Substitutions in a minibinder against a DUF7700 domain

The target was a DUF7700 domain-containing protein from an Actinomycetes bacterium: MHEARIGVIYNMAPQPPSDKDTTWFSAGALSIGVEFRDVNPDDLLALYKDDPAQLKELLEKSPDGGFADNGVSLHVRDAADEHEYLRFDCFDNEPHYHYIHNSTEPYINNVVTYDPYALGDMLPFAIGCLRSRLPEMLPRAGAADLAAKVDVALVNQVVDEVEAVAAQAIENIRRLHAATAS

The starting design was a 68-residue minibinder: SEDEEDEAELQEILRQIREVFEAYKAAKAAGEADAEEIMFNLRLQIKYLLYELVEFLEERDARRARRQ

Predicted complex (target, then binder):
């Protein structure tokens, strides 16, 4: 079966989630992460100080300023090896999501731009994908074996809490930025 | 020394990047009518400063490798 090509493929790993800003939830075979993202230059330097060529590639292939975009990221990992297969970057400026293959030669990071004008706010879209679309999305990231292990009822129970934490994280970002403006 | 000069230049590039990041966050929080245009220009400025950082790091690393 021929799969339709969507988005853009980058041959570089996406930025890893921030340990200090990510809350992880177990959902059987899956681990679901909620990351509060507020990118700063010191974090970028720490990630790329020993490989500036990778930062250069990020800058060349990113939408204008996308690496400085902020919001909430939702992460879907295989709980067994912690490889991230799906990421929903519910960002303010350039919302998008990833299909991330478990491959390093080459890395396959398939990025799909989200259109909020057509589809509305991205967070409800991403939550909906977690509730009902993982069996279809995970195989597209090369994770058909993981998709077969998805316990939809359990995932939905966990996603109720994921949704609450994500909404709080968005509000926290908004409050933080308002405080620095005053 | 050359290492002290490299560190000083690195810290100046980082200072400029932090300054623009702070301006970007402030423009977003203020929510003025022209916020989107201001934020766009600040994101471009951040991108150009990060290219400057990359170029600096690559030149510094190349110089240090030749010293080995």
């Amino acid at each position: 079966m021929h799969e339709a090509r969507i988005g853009v493929i980058y041959n570089m790993a996406p930025q890893p989630p921030s340990d200090k800003d990510t809350t992880w939830f177990s959902a059987g075979a899956l681990s679901i992460g909620v990351e509060f993202r507020d990118v700063n230059p010191d974090d970028l330097l720490a990630l790329y100080k020993d490989d500036p060529a990778q930062l250069k590639e990020l800058l060349e292939k990113s939408p204008d300023g996308g690496f400085a975009d902020n919001g909430v990221s939702l992460h879907v990992r295989d709980a067994a090896d912690e490889h991230e297969y799906l990421r929903f970057d519910c960002f303010d400026n350039e919302p998008h999501y990833h299909y991330i293959h478990n491959s390093t030669e080459p890395y396959i990071n398939n990025v799909v731009t989200y259109d909020p004008y057509a589809l509305g706010d991205m967070l409800p879209f991403a939550i909906g994908c977690l509730r009902s679309r993982l069996p279809e999305m995970l195989p597209r990231a090369g994770a058909a074996d993981l998709a077969a292990k998805v316990d939809v009822a359990l995932v939905n129970q966990v996603v109720d809490e994921v949704e609450a934490v994500a909404a709080q994280a968005i509000e926290n970002i908004r409050r933080l930025h308002a405080a620095t403006a005053s | 020394s050359e290492d002290e000069e490299d560190e000083a230049e690195l810290q100046e590039i980082l200072r400029q990047i932090r300054e623009v990041f702070e301006a970007y966050k402030a423009a977003k929080a203020a929510g003025e009518a022209d916020a989107e245009e201001i934020m766009f220009n600040l994101r471009l400025q951040i991108k150009y400063l990060l290219y400057e950082l990359v170029e600096f790091l690559e030149e510094r690393d190349a110089r240090r490798a030749r010293r080995q």

Two binder helices lay across the site. The first ran past target P41, D38 and D92 toward H177 and A181. The second covered a hydrophobic patch around target L55, L59 and F67, beside the loop carrying D64 and G65. All structures and binding effects here were computed, not measured, and may be mistaken.

The first mutant combined K25R and L50F, and its predicted engagement of the target persisted essentially unchanged. Arginine kept the salt bridge to target D38 and also reached H177 and the V39 backbone, while phenylalanine added target L55 to the leucine's hydrophobic partners. The extra contacts brought no net gain, and the starting sequence remained the working design.

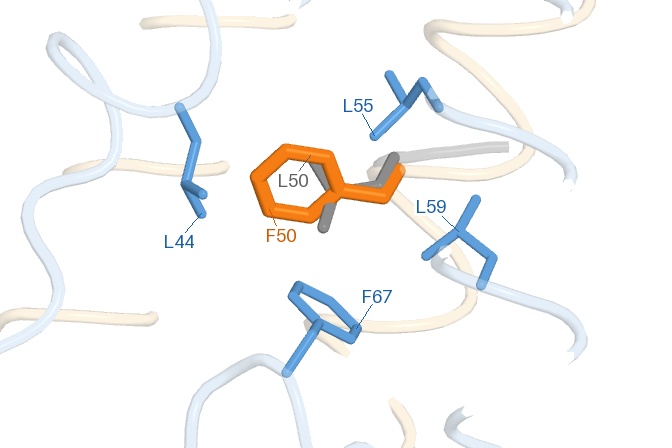
L50F, with the old side chain in gray, the new one in orange, and target L44, L55, L59 and F67 in blue. Dashes in these pictures mark polar contacts in a single prediction; only those that persist from model to model count as bonds in the text.

Under V54Q, the modelled affinity moved sharply downward. The valine had rested against target L55 and K56, and the mutant could not be placed reliably. A longer, polar side chain probably suited this nonpolar contact poorly.

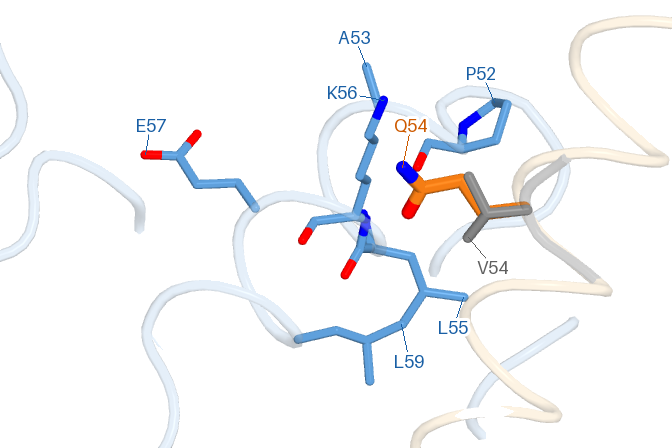
V54Q, laid onto the earlier design's pose, near target P52, L55, K56 and L59.

According to the prediction, K25P made the binder worse at holding the target. Proline cannot replace the lysine's salt bridge to target D38 and tends to disrupt a helix. Either could have mattered, but the binding geometry was too uncertain to tell.

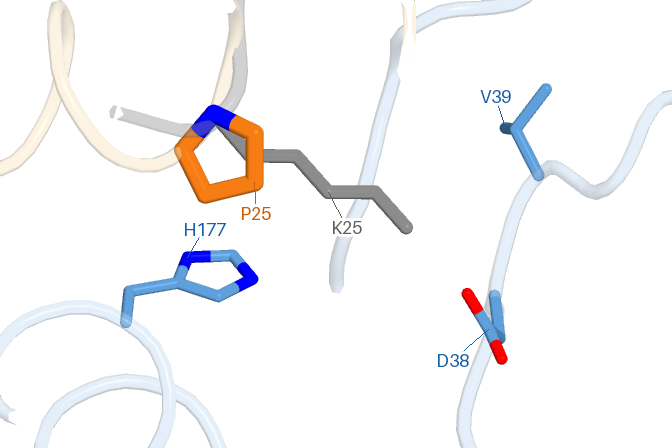
K25P beside target D38, V39 and H177.

Computed engagement by the L57F variant waned. The leucine had touched target P52, and the ring reached L45 and K49 as well, but binder E58 lost its own contact with P52. The added bulk may have disturbed the fit of its neighbour.

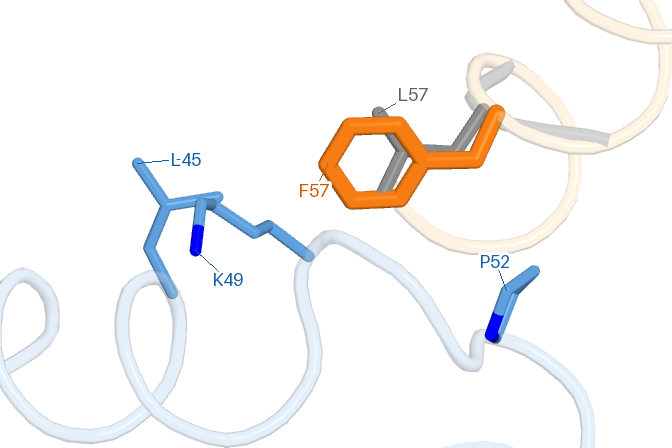
L57F with target L45, K49 and P52.

Under A29Y, the predicted affinity moved upward. Alanine had met target H177 and A181, whereas tyrosine lay along I173, R174 and H177 and hydrogen-bonded to N70. A ring with a polar tip plausibly suited this mixed surface, and the mutant became the working design.

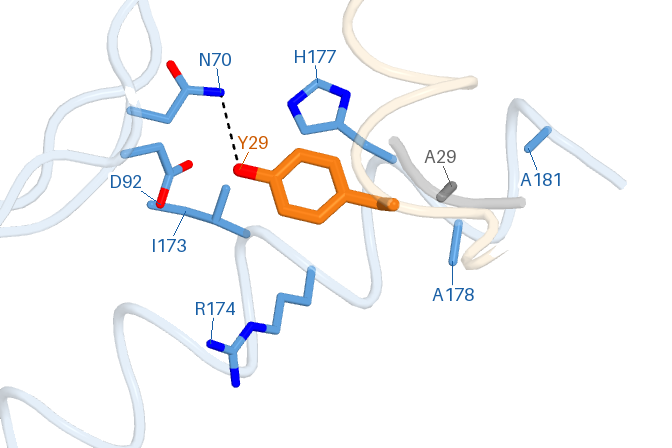
A29Y with target N70, I173, R174, H177 and A181.

E58V was predicted to make the binder worse at holding the target. Both side chains touched target P52, so the local contacts did not explain the decline. Farther away, binder Y24 lost its contact with target A68 and its hydrogen bond to N93, which may have contributed.

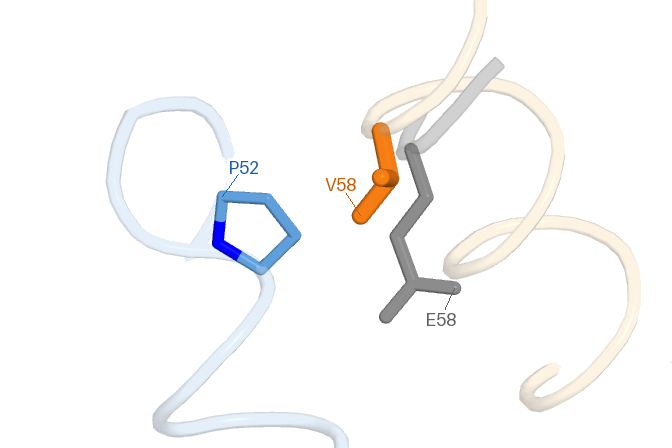
E58V next to target P52.

Modelled engagement by the F21Y variant intensified. The ring stayed against target P41 and A68, traded V39 and L44 for N40, and used its new hydroxyl to hydrogen-bond to D38. The binder shifted too: its K25 left D38, while its K28 and R43 gained hydrogen bonds to target N70 and the G65 backbone, respectively. The benefit could have come from the hydroxyl or the new seating, and F21Y was carried forward.

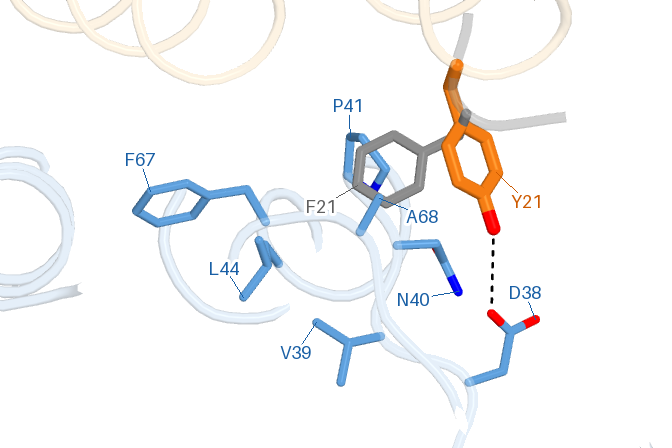
F21Y among target D38, V39, N40, P41, L44 and A68.

Under Y51I, the expected affinity fell. Tyrosine had both leaned on target L59 and hydrogen-bonded to its backbone. Isoleucine kept only the nonpolar contact, suggesting that the longer reach or the hydroxyl was useful.

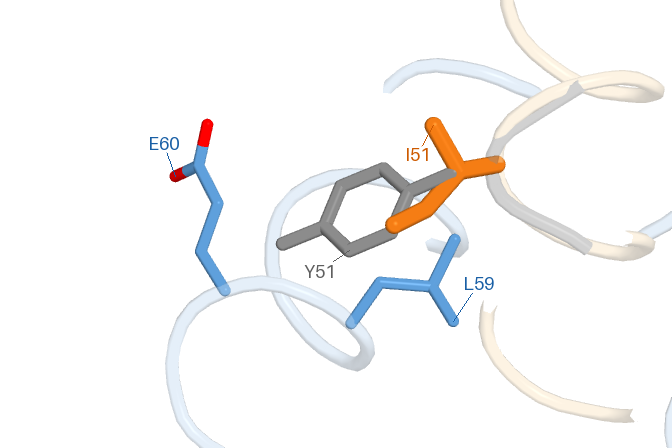
Y51I beside target L59 and E60.

In the prediction, K47N left the binder less able to hold the target. Lysine had stretched across target L59 and F67, hydrogen-bonded to the L59 and S62 backbones, and formed a salt bridge with D64. Asparagine, short and neutral, reached only P63, and the binder shifted position. This spot seemed to need both length and positive charge.

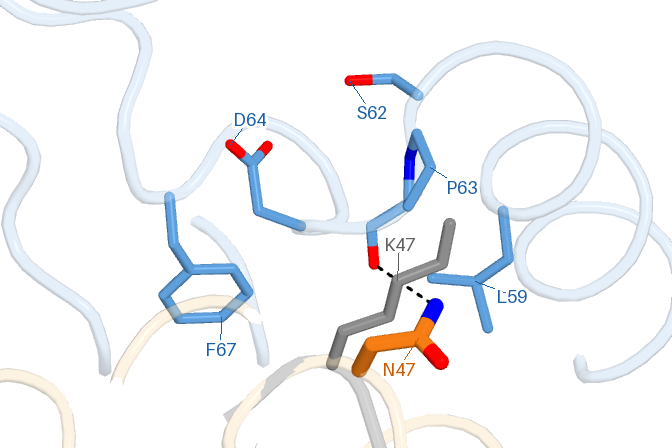
K47N with target L59, S62, P63, D64 and F67.

For the mutant pairing L14E with L53V, predicted engagement intensified. Binder position 14 only grazed target L45 before and after, and valine at 53 kept the leucine's contact with L45. Binder R18 came against target D42, while binder K47 lost its bond to the S62 backbone. These changes offered no clear explanation, and neither substitution could be credited alone. Both joined the working design.

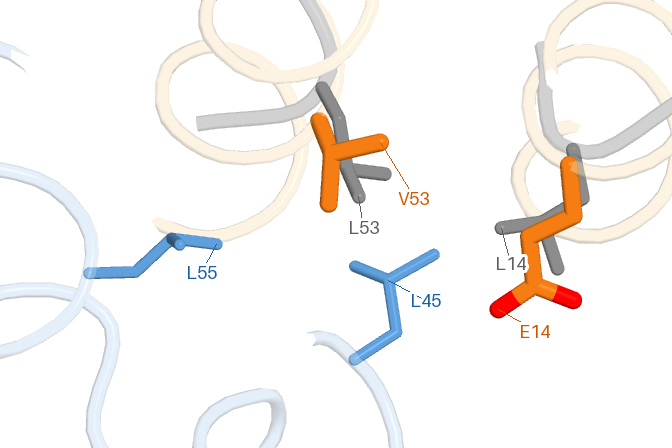
L53V and L14E, with target L45 and L55.

Under E32G, the computed affinity scarcely moved. Neither glutamate nor glycine in this binder loop made lasting contact with the target, which probably explained the tolerance. The substitution was not kept.

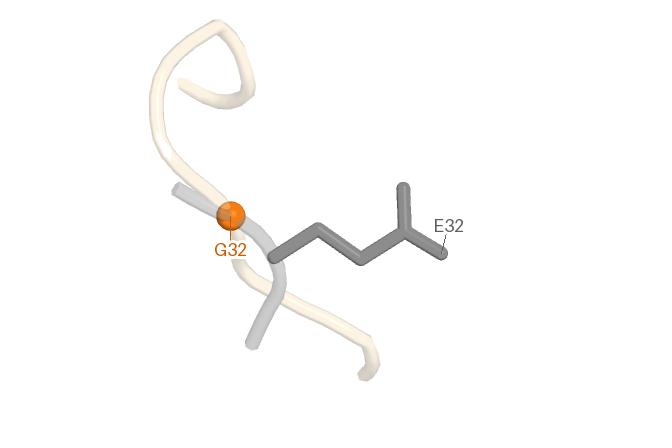
E32G, with no target residue close enough to be drawn.

According to the prediction, Y24A made the binder far worse at holding the target. Tyrosine had rested on target A68 and hydrogen-bonded to N93, and alanine did neither. Binder K28 also lost its bond to target N70, and binder E58 its salt bridge to target K56, so the ring may have steadied the wider interface.

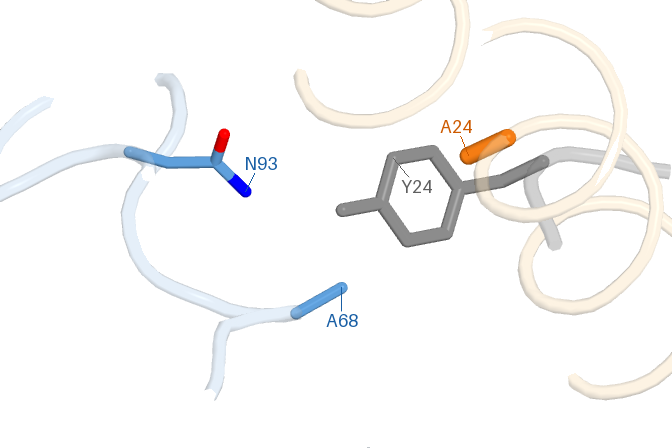
Y24A with target A68 and N93.

Modelled engagement by the L10F variant stayed about the same. Neither side chain settled against the target, so the larger ring apparently had nothing to grip. The working design retained leucine.

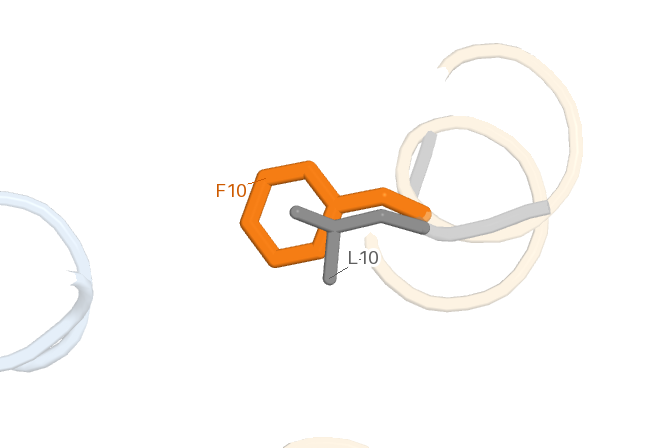
L10F, with no target residue near enough to be shown.

Under the reversion Y29A, the predicted affinity hardly changed. By now the tyrosine touched target H177 and A181 but no longer bonded to N70, which had paired with binder K28 since F21Y. Alanine still touched A181. The tyrosine's earlier advantage thus seemed to depend on its surroundings, although it stayed in the working design.

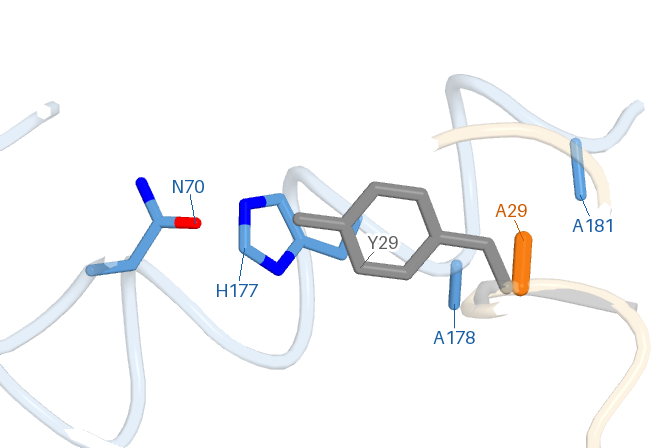
Y29A near target N70, H177, A178 and A181.

R43I was predicted to make the binder much worse at holding the target. Arginine had hydrogen-bonded to the target G65 backbone and lain against G65, A68 and N93. Isoleucine touched only G65, and binder F40 lost contact with target D64. A branched hydrocarbon presumably lacked the reach and hydrogen-bond donors that these loops favored.

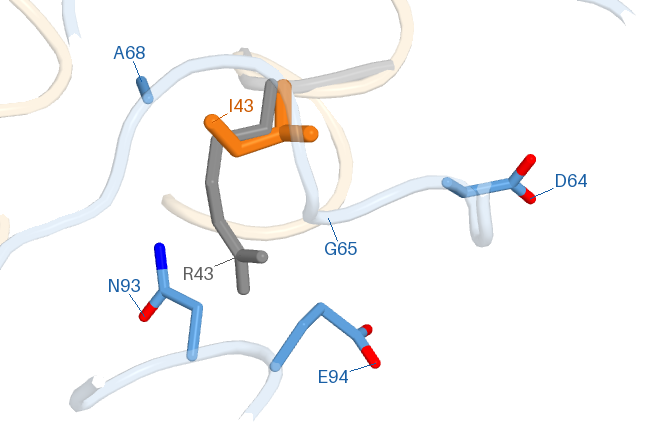
R43I among target D64, G65, A68, N93 and E94.

With Y29F and R43A together, computed engagement waned. Phenylalanine preserved the contacts with target H177 and A181, while alanine touched only G65 and lost the backbone hydrogen bond. Given the earlier substitutions at both positions, losing arginine was the likelier cause, though this mutant did not isolate it. Neither substitution was kept.

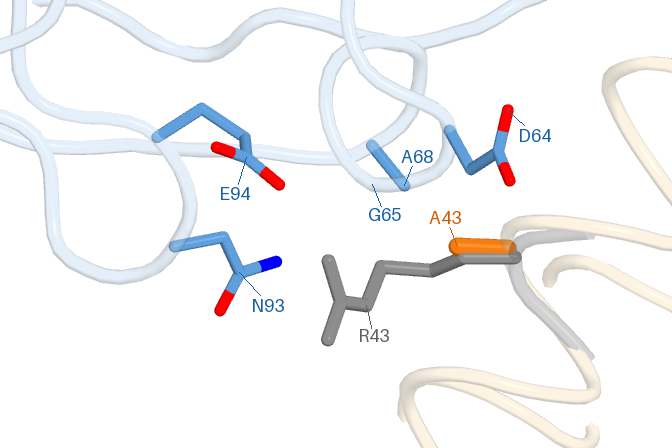
R43A with target D64, G65, A68, N93 and E94.

The best design overall carried L14E, F21Y, A29Y and L53V. It was predicted to bind far better than the start, with a confidently modelled interface: SEDEEDEAELQEIERQIREVYEAYKAAKYAGEADAEEIMFNLRLQIKYLLYEVVEFLEERDARRARRQ

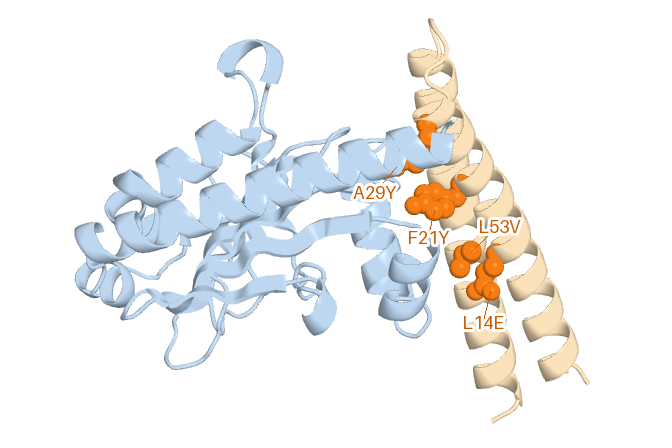
The final complex, with the target in pale blue, the binder in pale orange, and side chains differing from the start as orange spheres.

For this target, the predictions favored tyrosines that combined packing with hydrogen bonding on the binder's first helix: Y21 against target P41 and D38, and Y24 against target A68 and N93. On the second helix they favored long, basic side chains, with R43 reaching the target G65 backbone and K47 crossing target L59 and F67 to D64. The target's hydrophobic patch suited a nonpolar residue at binder position 50, a compact valine at 54 and tyrosine at 51. Binder positions 10 and 32 were tolerant, as was 29 in the final setting.

The predictions argued against trimming binder Y24, R43 or K47, putting glutamine at 54 or proline at 25, enlarging L57 to phenylalanine, or placing isoleucine at 51 or valine at 58. They favored keeping well-matched polar partners around a snug hydrophobic patch over simply adding contacts.